# Reading a nanobody interface, edit by edit

The target, a DUF3040 domain-containing protein: MEVSRVSGTDDDPRAAELRRAVARLRRDLAAHPAELPDRAIADDELAALDAMVRTGAPELHRLRRSLLLIAGALGSVSALGPALTGVRVAIDLFGSVPQGRGRE

The starting binder, a nanobody: QWQLVESGGGLVQAGGSLRLSCTASGFTGPIVAMGWYRQTAGNEREWVAWIFNGGRTYYADSVKGRFTISRDNAKNTVYLQMNSLKPEDTAVYYCAAFVYNPRRFRTHEYWGQGTPVTVSS

Predicted structure:
């Protein structure tokens, strides 16, 4: 079906929430006043998340791998906790299983 | 024991309106989003609208401008106001809730049993 055209990337609320969550954590990280030994790891993985969301079909496994690396780099910084949780919640939207077993 | 209880479905003529409700109770973690899906016979469930904590809303293109999702935090209830209904809106409408488990660092999606909506021409 060659005529189907991708009309935009903002129609998927999971992608929109993940982009918002990543943007928030990137801002909070950039504004954080202390030296963070693993900042470069977190920056790289946040950029990777951003890139995956832009391609429109991210695999849950790759999203969770990036989250693991980000959490390892930033997890001890309590000021970043809320933003990190936001990224975690948004990634889970890609893998939630319906309770009703409704796959037809 | 958790529950998602939908109401407000029924039969309506094209151009008409319905308001669906869904009340959440009994969940052991914070509800981070609620929303609506719909399903016609022989098809996969189609996303309709979500509302997240903080009030952010998202709509499928097929319903933008006609449907409005809202939330009453005091009653833990989400509403779907459906205006300018069309025959293609005929479906079973399912409430869904995304609930975060902070002990497992995982969000799970839960579904109601559905409320049927029929739009006749």
């Amino acid at each position: 079906m060659e005529v189907s055209r991708v009309s935009g990337t903002d129609d998927d609320p999971r992608a929109a929430e993940l982009r918002r969550a990543v943007a928030r954590l990137r801002r909070d990280l950039a504004a954080h006043p202390a030296e963070l030994p693993d900042r470069a790891i977190a920056d790289d993985e946040l950029a990777a998340l951003d890139a995956m969301v832009r391609t429109g079909a991210p695999e849950l496994h790759r999203l969770r791998r990036s989250l693991l690396l980000i959490a390892g780099a930033l997890g001890s910084v309590s000021a970043l906790g809320p933003a990190l949780t936001g990224v975690r919640v948004a990634i889970d939207l890609f893998g939630s299983v319906p309770q009703g077993r409704g796959r037809e | 024991q958790w529950q998602l209880v939908e109401s407000g479905g029924g039969l309506v003529q094209a151009g008409g309106s319905l308001r669906l409700s869904c009340t959440a109770s009994g969940f052991t973690g914070p509800i981070v989003a609620m929303g609506w899906y719909r399903q016609t016979a022989g098809n996969e469930r189609e996303w309709v609208a979500w509302i997240f904590n903080g009030g952010r809303t998202y709509y499928a293109d097929s319903v933008k401008g006609r449907f409005t999702i809202s939330r009453d935090n005091a009653k833990n209830t989400v509403y779907l106001q459906m205006n300018s209904l069309k025959p293609e809106d005929t479906a079973v409408y399912y409430c869904a809730a995304f609930v975060y488990n902070p002990r497992r660092f995982r969000t799970h999606e839960y579904w109601g049993q559905g409320t049927p909506v029929t739009v006749s021409s």

The site spans the target's helical stretches around Pro13 to Arg20 and Thr85 to Leu93, plus the loop that follows. Numbering runs sequentially along each chain, without an antibody scheme. Every structure, gain and loss here is a computational estimate, not a measurement. Each variant is built from and compared with the baseline, the best design so far.

## 1. Y100R/F105G

Does Y100R/F105G make the binder less effective? Yes, it is predicted to bind less well.

In the binder's CDR3 loop, Tyr100 rests against target Thr85 and Arg88, and Phe105 also meets Arg88. The variant cannot be placed reliably. Removing both rings and adding a positive charge near an arginine could each hurt.

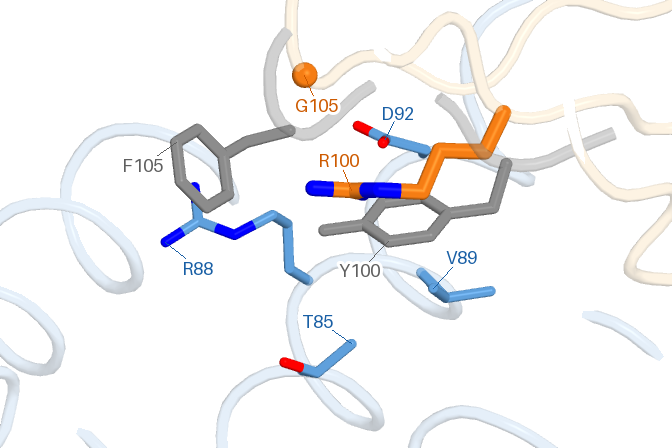
Y100R/F105G near target Thr85 and Arg88, with old side chains gray, new ones orange and target residues blue. Here and below, any dashes link polar atoms that lie close in one sampled model; the description keeps to bonds found in a majority of the models.

## 2. W50V/F52N

How does W50V/F52N compare with the baseline? Its predicted affinity falls short.

In the binder's CDR2, Trp50 covers target Pro13, Arg14 and Leu93, while Phe52 meets Glu17 and Leu93. The new contacts are uncertain, but smaller side chains probably cover this patch poorly.

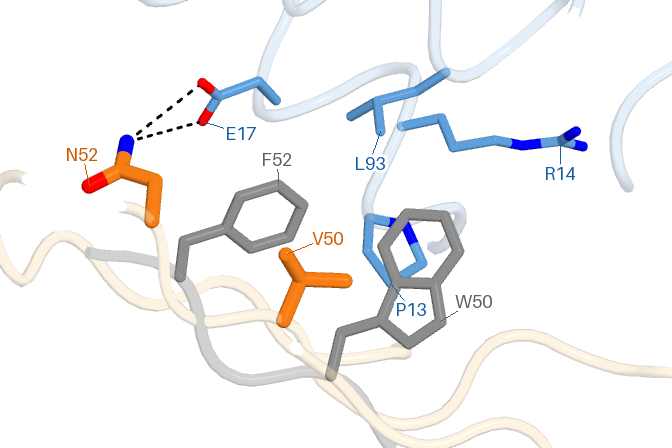
W50V/F52N near target Pro13, Arg14, Glu17 and Leu93.

## 3. R56A/Y58R

Does R56A/Y58R make the binder stickier? No, it is modelled as less sticky.

Both CDR2 residues engage target Glu17, Arg56 through a salt bridge and Tyr58 through a hydrogen bond. The tyrosine also lies against target Pro13 and Ala16. No dependable arrangement emerges, and a relocated arginine apparently cannot replace these interactions.

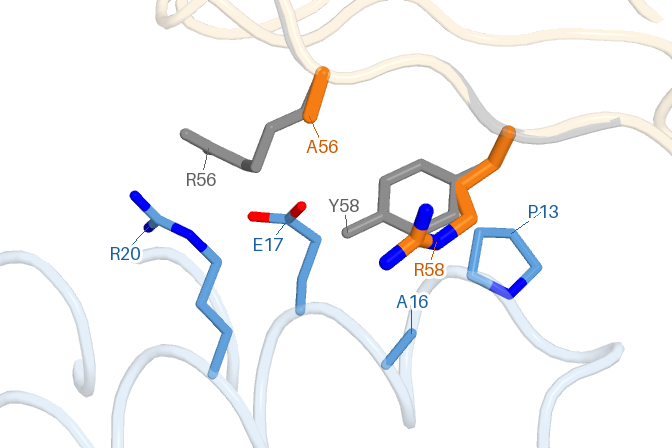
R56A/Y58R laid onto the baseline pose, near target Pro13, Ala16, Glu17 and Arg20.

## 4. F52M/Y58T

Is binding preserved, improved or reduced following F52M/Y58T? Reduced, the prediction says.

The binder gives up two rings that meet target Glu17 and nearby nonpolar residues. The variant's position is unclear, but flexible methionine and short threonine may be poor substitutes for broad, flat surfaces.

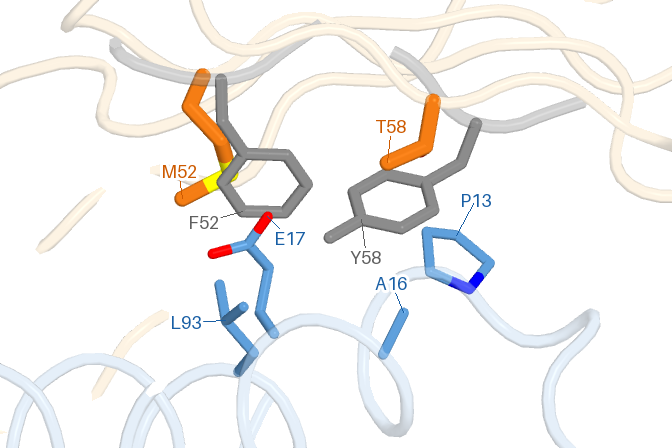
F52M/Y58T near target Pro13, Ala16, Glu17 and Leu93.

## 5. R56K/E109Y

Would R56K/E109Y compromise the binder's hold? Unlikely; the hold is predicted to tighten, and both edits enter the baseline.

In CDR3, Glu109 touches target Ser96. Its replacement, Tyr109, hydrogen-bonds to the backbone of target Leu93 and leans on Pro98, while binder Phe98 gains contact with target Asp92. Binder Lys56 loses the salt bridge to target Glu17. The tyrosine seems the likelier benefit, though this variant cannot separate the edits.

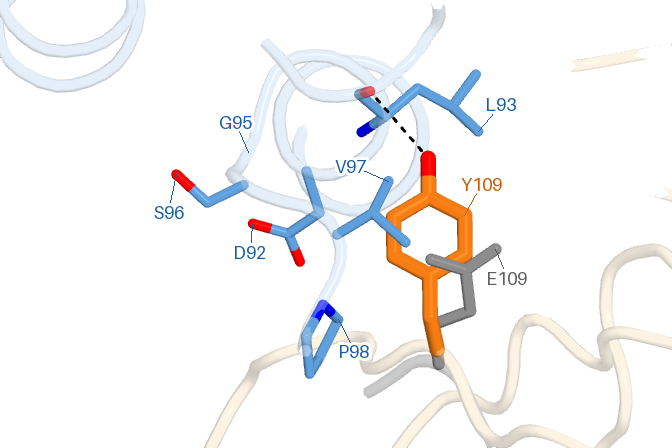
E109Y near target Leu93, Ser96 and Pro98.

## 6. H108D

Is binding impaired by H108D? Yes, predicted binding is severely impaired.

His108 in CDR3 only grazes target Glu104, and the variant has no trustworthy placement. Aspartate might repel that glutamate, but so slight a contact does not explain so large a loss.

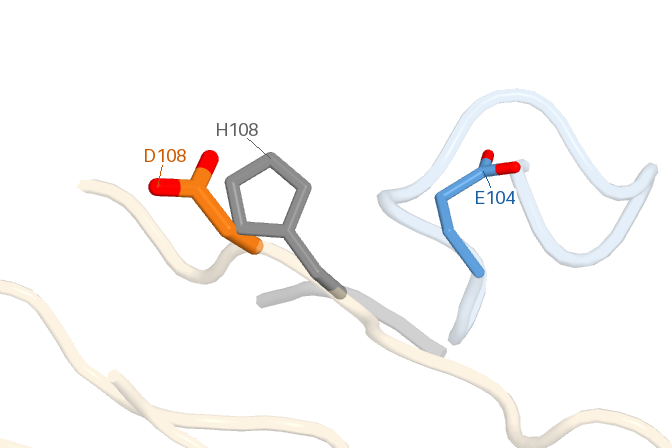
H108D near target Glu104.

## 7. T107V

Does T107V make the binder less effective? Yes, far less effective by prediction.

Thr107 in CDR3 hydrogen-bonds to target Asp92 through both backbone and side chain. Valine has nearly the same shape but no hydroxyl. Although its contacts are unresolved, the loss suggests that this polar group matters greatly.

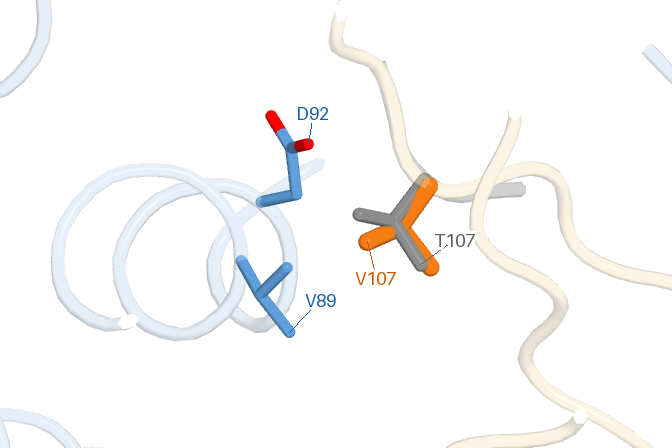
T107V laid onto the baseline pose, near target Val89 and Asp92.

## 8. H108D/Y109L

How does H108D/Y109L compare with the baseline? It falls far short in computed affinity.

Leucine cannot make binder Tyr109's side-chain hydrogen bond to target Leu93, and the variant finds no convincing fit. Since H108D is very costly alone, the leucine's share cannot be judged here.

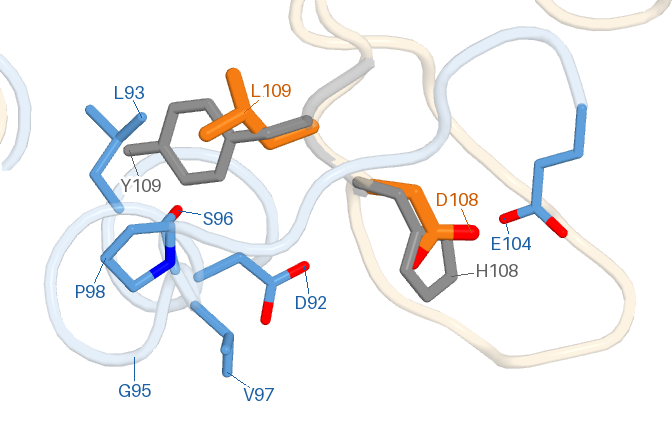
H108D/Y109L near target Leu93, Pro98 and Glu104.

## 9. Y109L

Does Y109L alone make the binder stickier? No, it is predicted to be much less sticky.

Even with binder His108 retained, the placement is uncertain. Hydrophobic bulk seems insufficient at position 109, where tyrosine offers both a ring for target Pro98 and a hydroxyl for the Leu93 backbone.

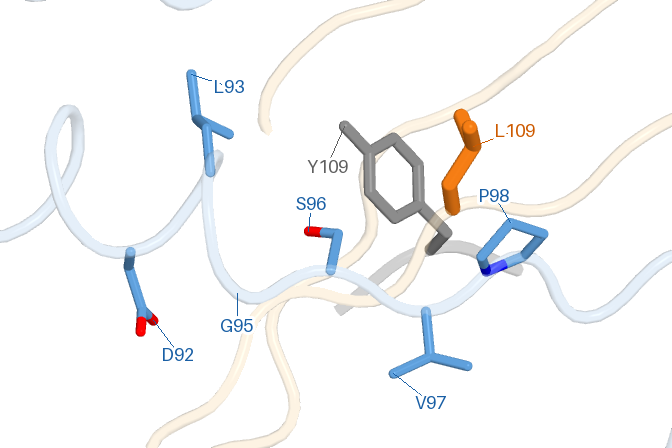
Y109L near target Leu93, Val97 and Pro98.

## 10. K56R/F98Y

Is binding preserved, improved or reduced following K56R/F98Y? Predicted binding improves, and both edits carry forward.

Binder Arg56 restores the salt bridge to target Glu17, which lysine hardly reaches. In CDR3, Tyr98 keeps phenylalanine's contacts and adds hydrogen bonds to the backbone of target Val89, Asp92 and Leu93. Elsewhere, binder Trp2 meets target Arg103, while binder Trp50 leaves target Leu93. Either edit could account for the gain.

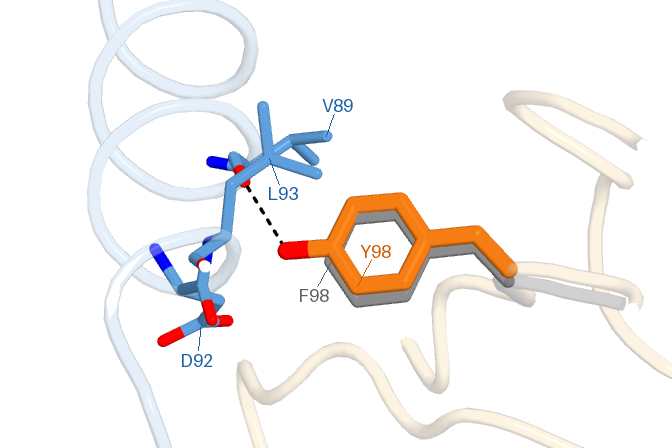
F98Y near target Val89, Asp92 and Leu93.

## 11. F105H/R106D

Would F105H/R106D compromise the hold? Yes, the modelled hold weakens.

In CDR3, His105 keeps phenylalanine's contact with target Arg88, but Asp106 forfeits arginine's salt bridge to target Asp92. That loss plausibly outweighs any relief from removing a positive charge beside target Arg64, though histidine may contribute too.

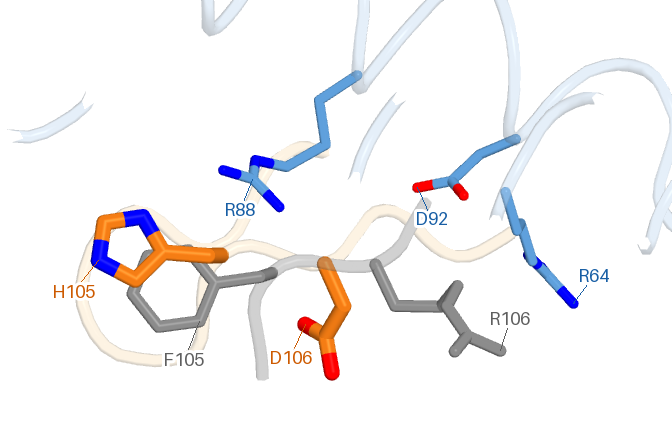
F105H/R106D near target Arg64, Arg88 and Asp92.

## 12. Y58L/Y109M

Is binding impaired by Y58L/Y109M? Yes, computed binding drops sharply.

In this baseline, binder Tyr58 hydrogen-bonds to target Glu17, and binder Tyr109 rests on target Pro98. Neither replacement can be located confidently. Losing an aromatic ring and hydroxyl in each place may loosen both parts of the interface.

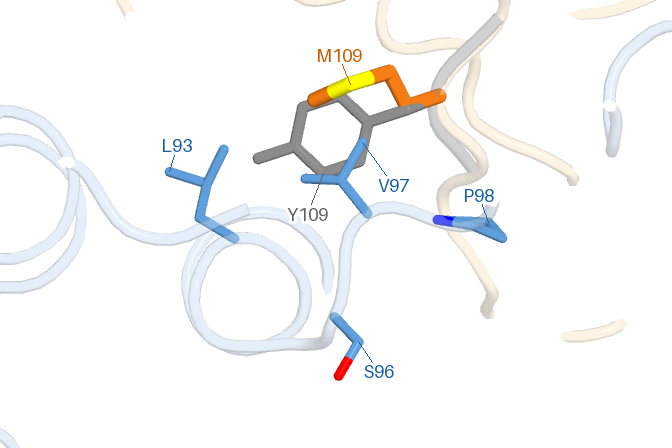
Y109M laid onto the baseline pose, near target Leu93 and Pro98.

## 13. R56T/Y58K

Does R56T/Y58K make the binder less effective? Yes, it is expected to bind far less well.

Both of the binder's polar partners for target Glu17 are replaced, and the resulting geometry is uncertain. As with R56A/Y58R, a positive charge at position 58 apparently fails to compensate.

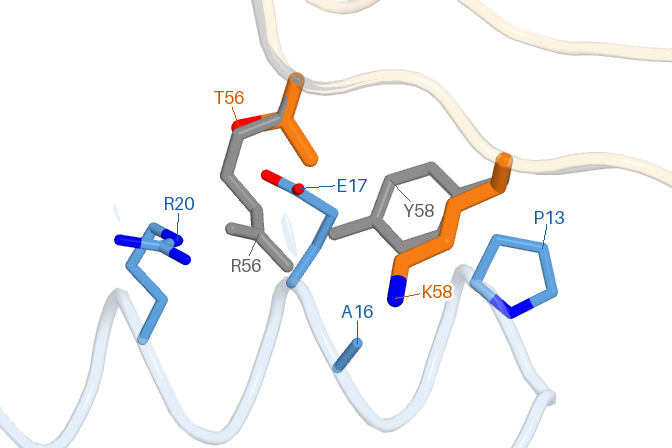
R56T/Y58K laid onto the baseline pose, near target Pro13, Glu17 and Arg20.

## 14. F52K/R56Q

How does F52K/R56Q compare with the baseline? Its predicted affinity is far lower.

Lysine brings a charge where binder Phe52 meets nonpolar target Leu93, and neutral glutamine cannot form a salt bridge with target Glu17. Either could hurt, and there is no reliable structure to distinguish them.

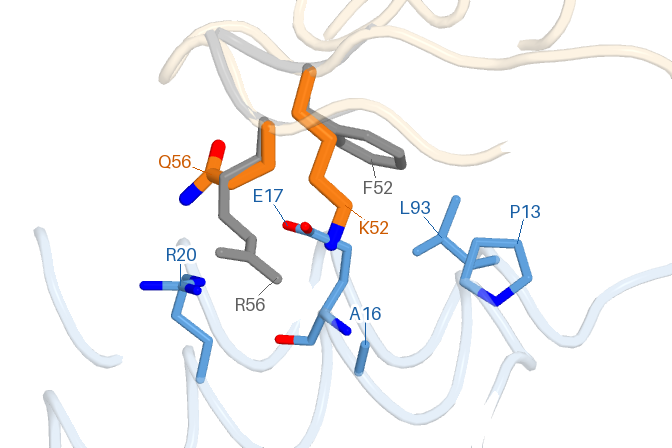
F52K/R56Q laid onto the baseline pose, near target Glu17, Arg20 and Leu93.

## 15. Y98F

Does Y98F make the binder stickier? Yes, it is modelled as stickier and becomes the baseline.

Binder Phe98 gives up tyrosine's hydrogen bonds but stays against target Asp92 and Leu93, while binder Tyr109 regains its bond to the Leu93 backbone. The two hydroxyls may have competed for that backbone. This reversal also points to K56R as the source of variant 10's gain.

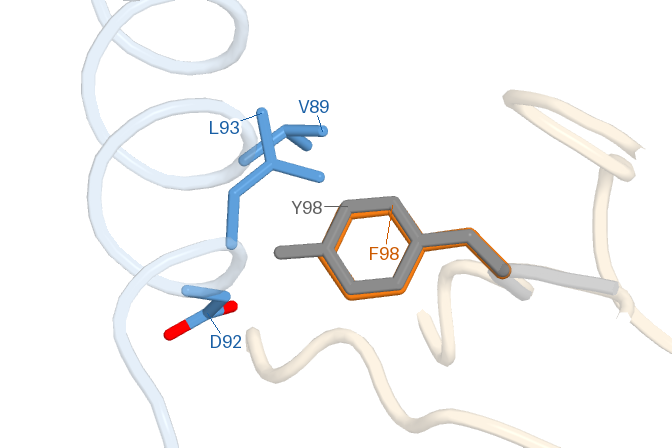
Y98F near target Val89, Asp92 and Leu93.

## 16. R56E/R106E

Is binding preserved, improved or reduced following R56E/R106E? Predicted binding is greatly reduced.

Binder Arg56 and Arg106 form salt bridges with target Glu17 and Asp92, respectively. The variant has no clear binding position, probably because glutamates turn those attractions into repulsions.

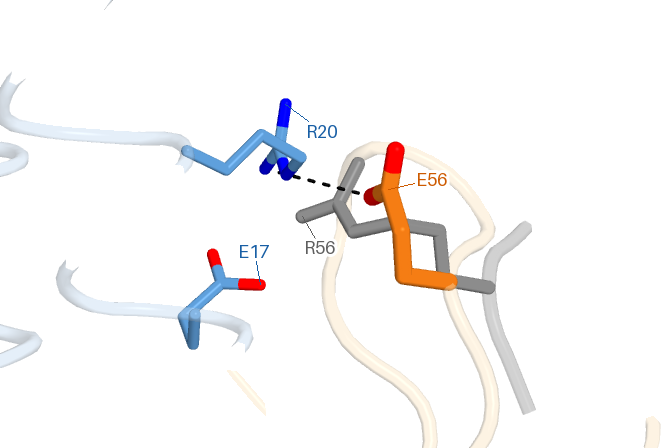
R56E near target Glu17 and Arg20.

## What this target wants

The best design overall is variant 15: QWQLVESGGGLVQAGGSLRLSCTASGFTGPIVAMGWYRQTAGNEREWVAWIFNGGRTYYADSVKGRFTISRDNAKNTVYLQMNSLKPEDTAVYYCAAFVYNPRRFRTHYYWGQGTPVTVSS

It differs from the start only by E109Y, yet is predicted to bind far better, with moderate confidence in the interface.

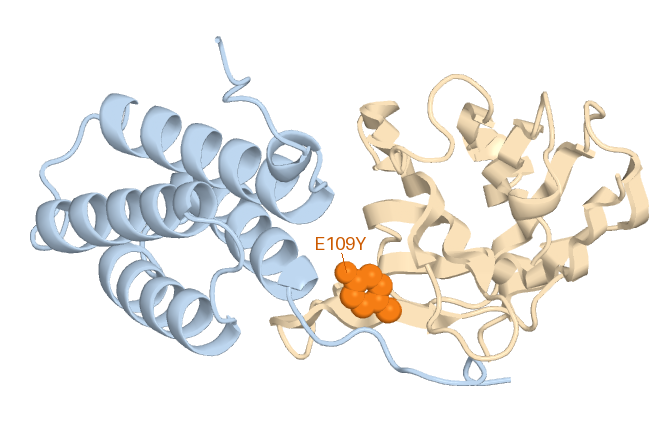
The final complex, with the target pale blue, the binder pale orange and the E109Y side chain as orange spheres.

The predictions favor tyrosine at binder position 109, where it bonds to the backbone of target Leu93 and, in the final model, rests on Val97. Alongside it, phenylalanine suits position 98 better than tyrosine. Target Asp92 appears best served by the hydroxyl of binder Thr107 and the positive charge of Arg106.

In CDR2, they favor arginine over lysine at position 56, opposite target Glu17. They also support keeping the binder's aromatic Trp50, Phe52, Tyr58, Tyr100 and Phe105, although these, like Arg106, are tested only in paired edits.

The predictions argue against shrinking those rings, placing acids at binder positions 56, 106 or 108, and substituting purely nonpolar side chains at 107 or 109.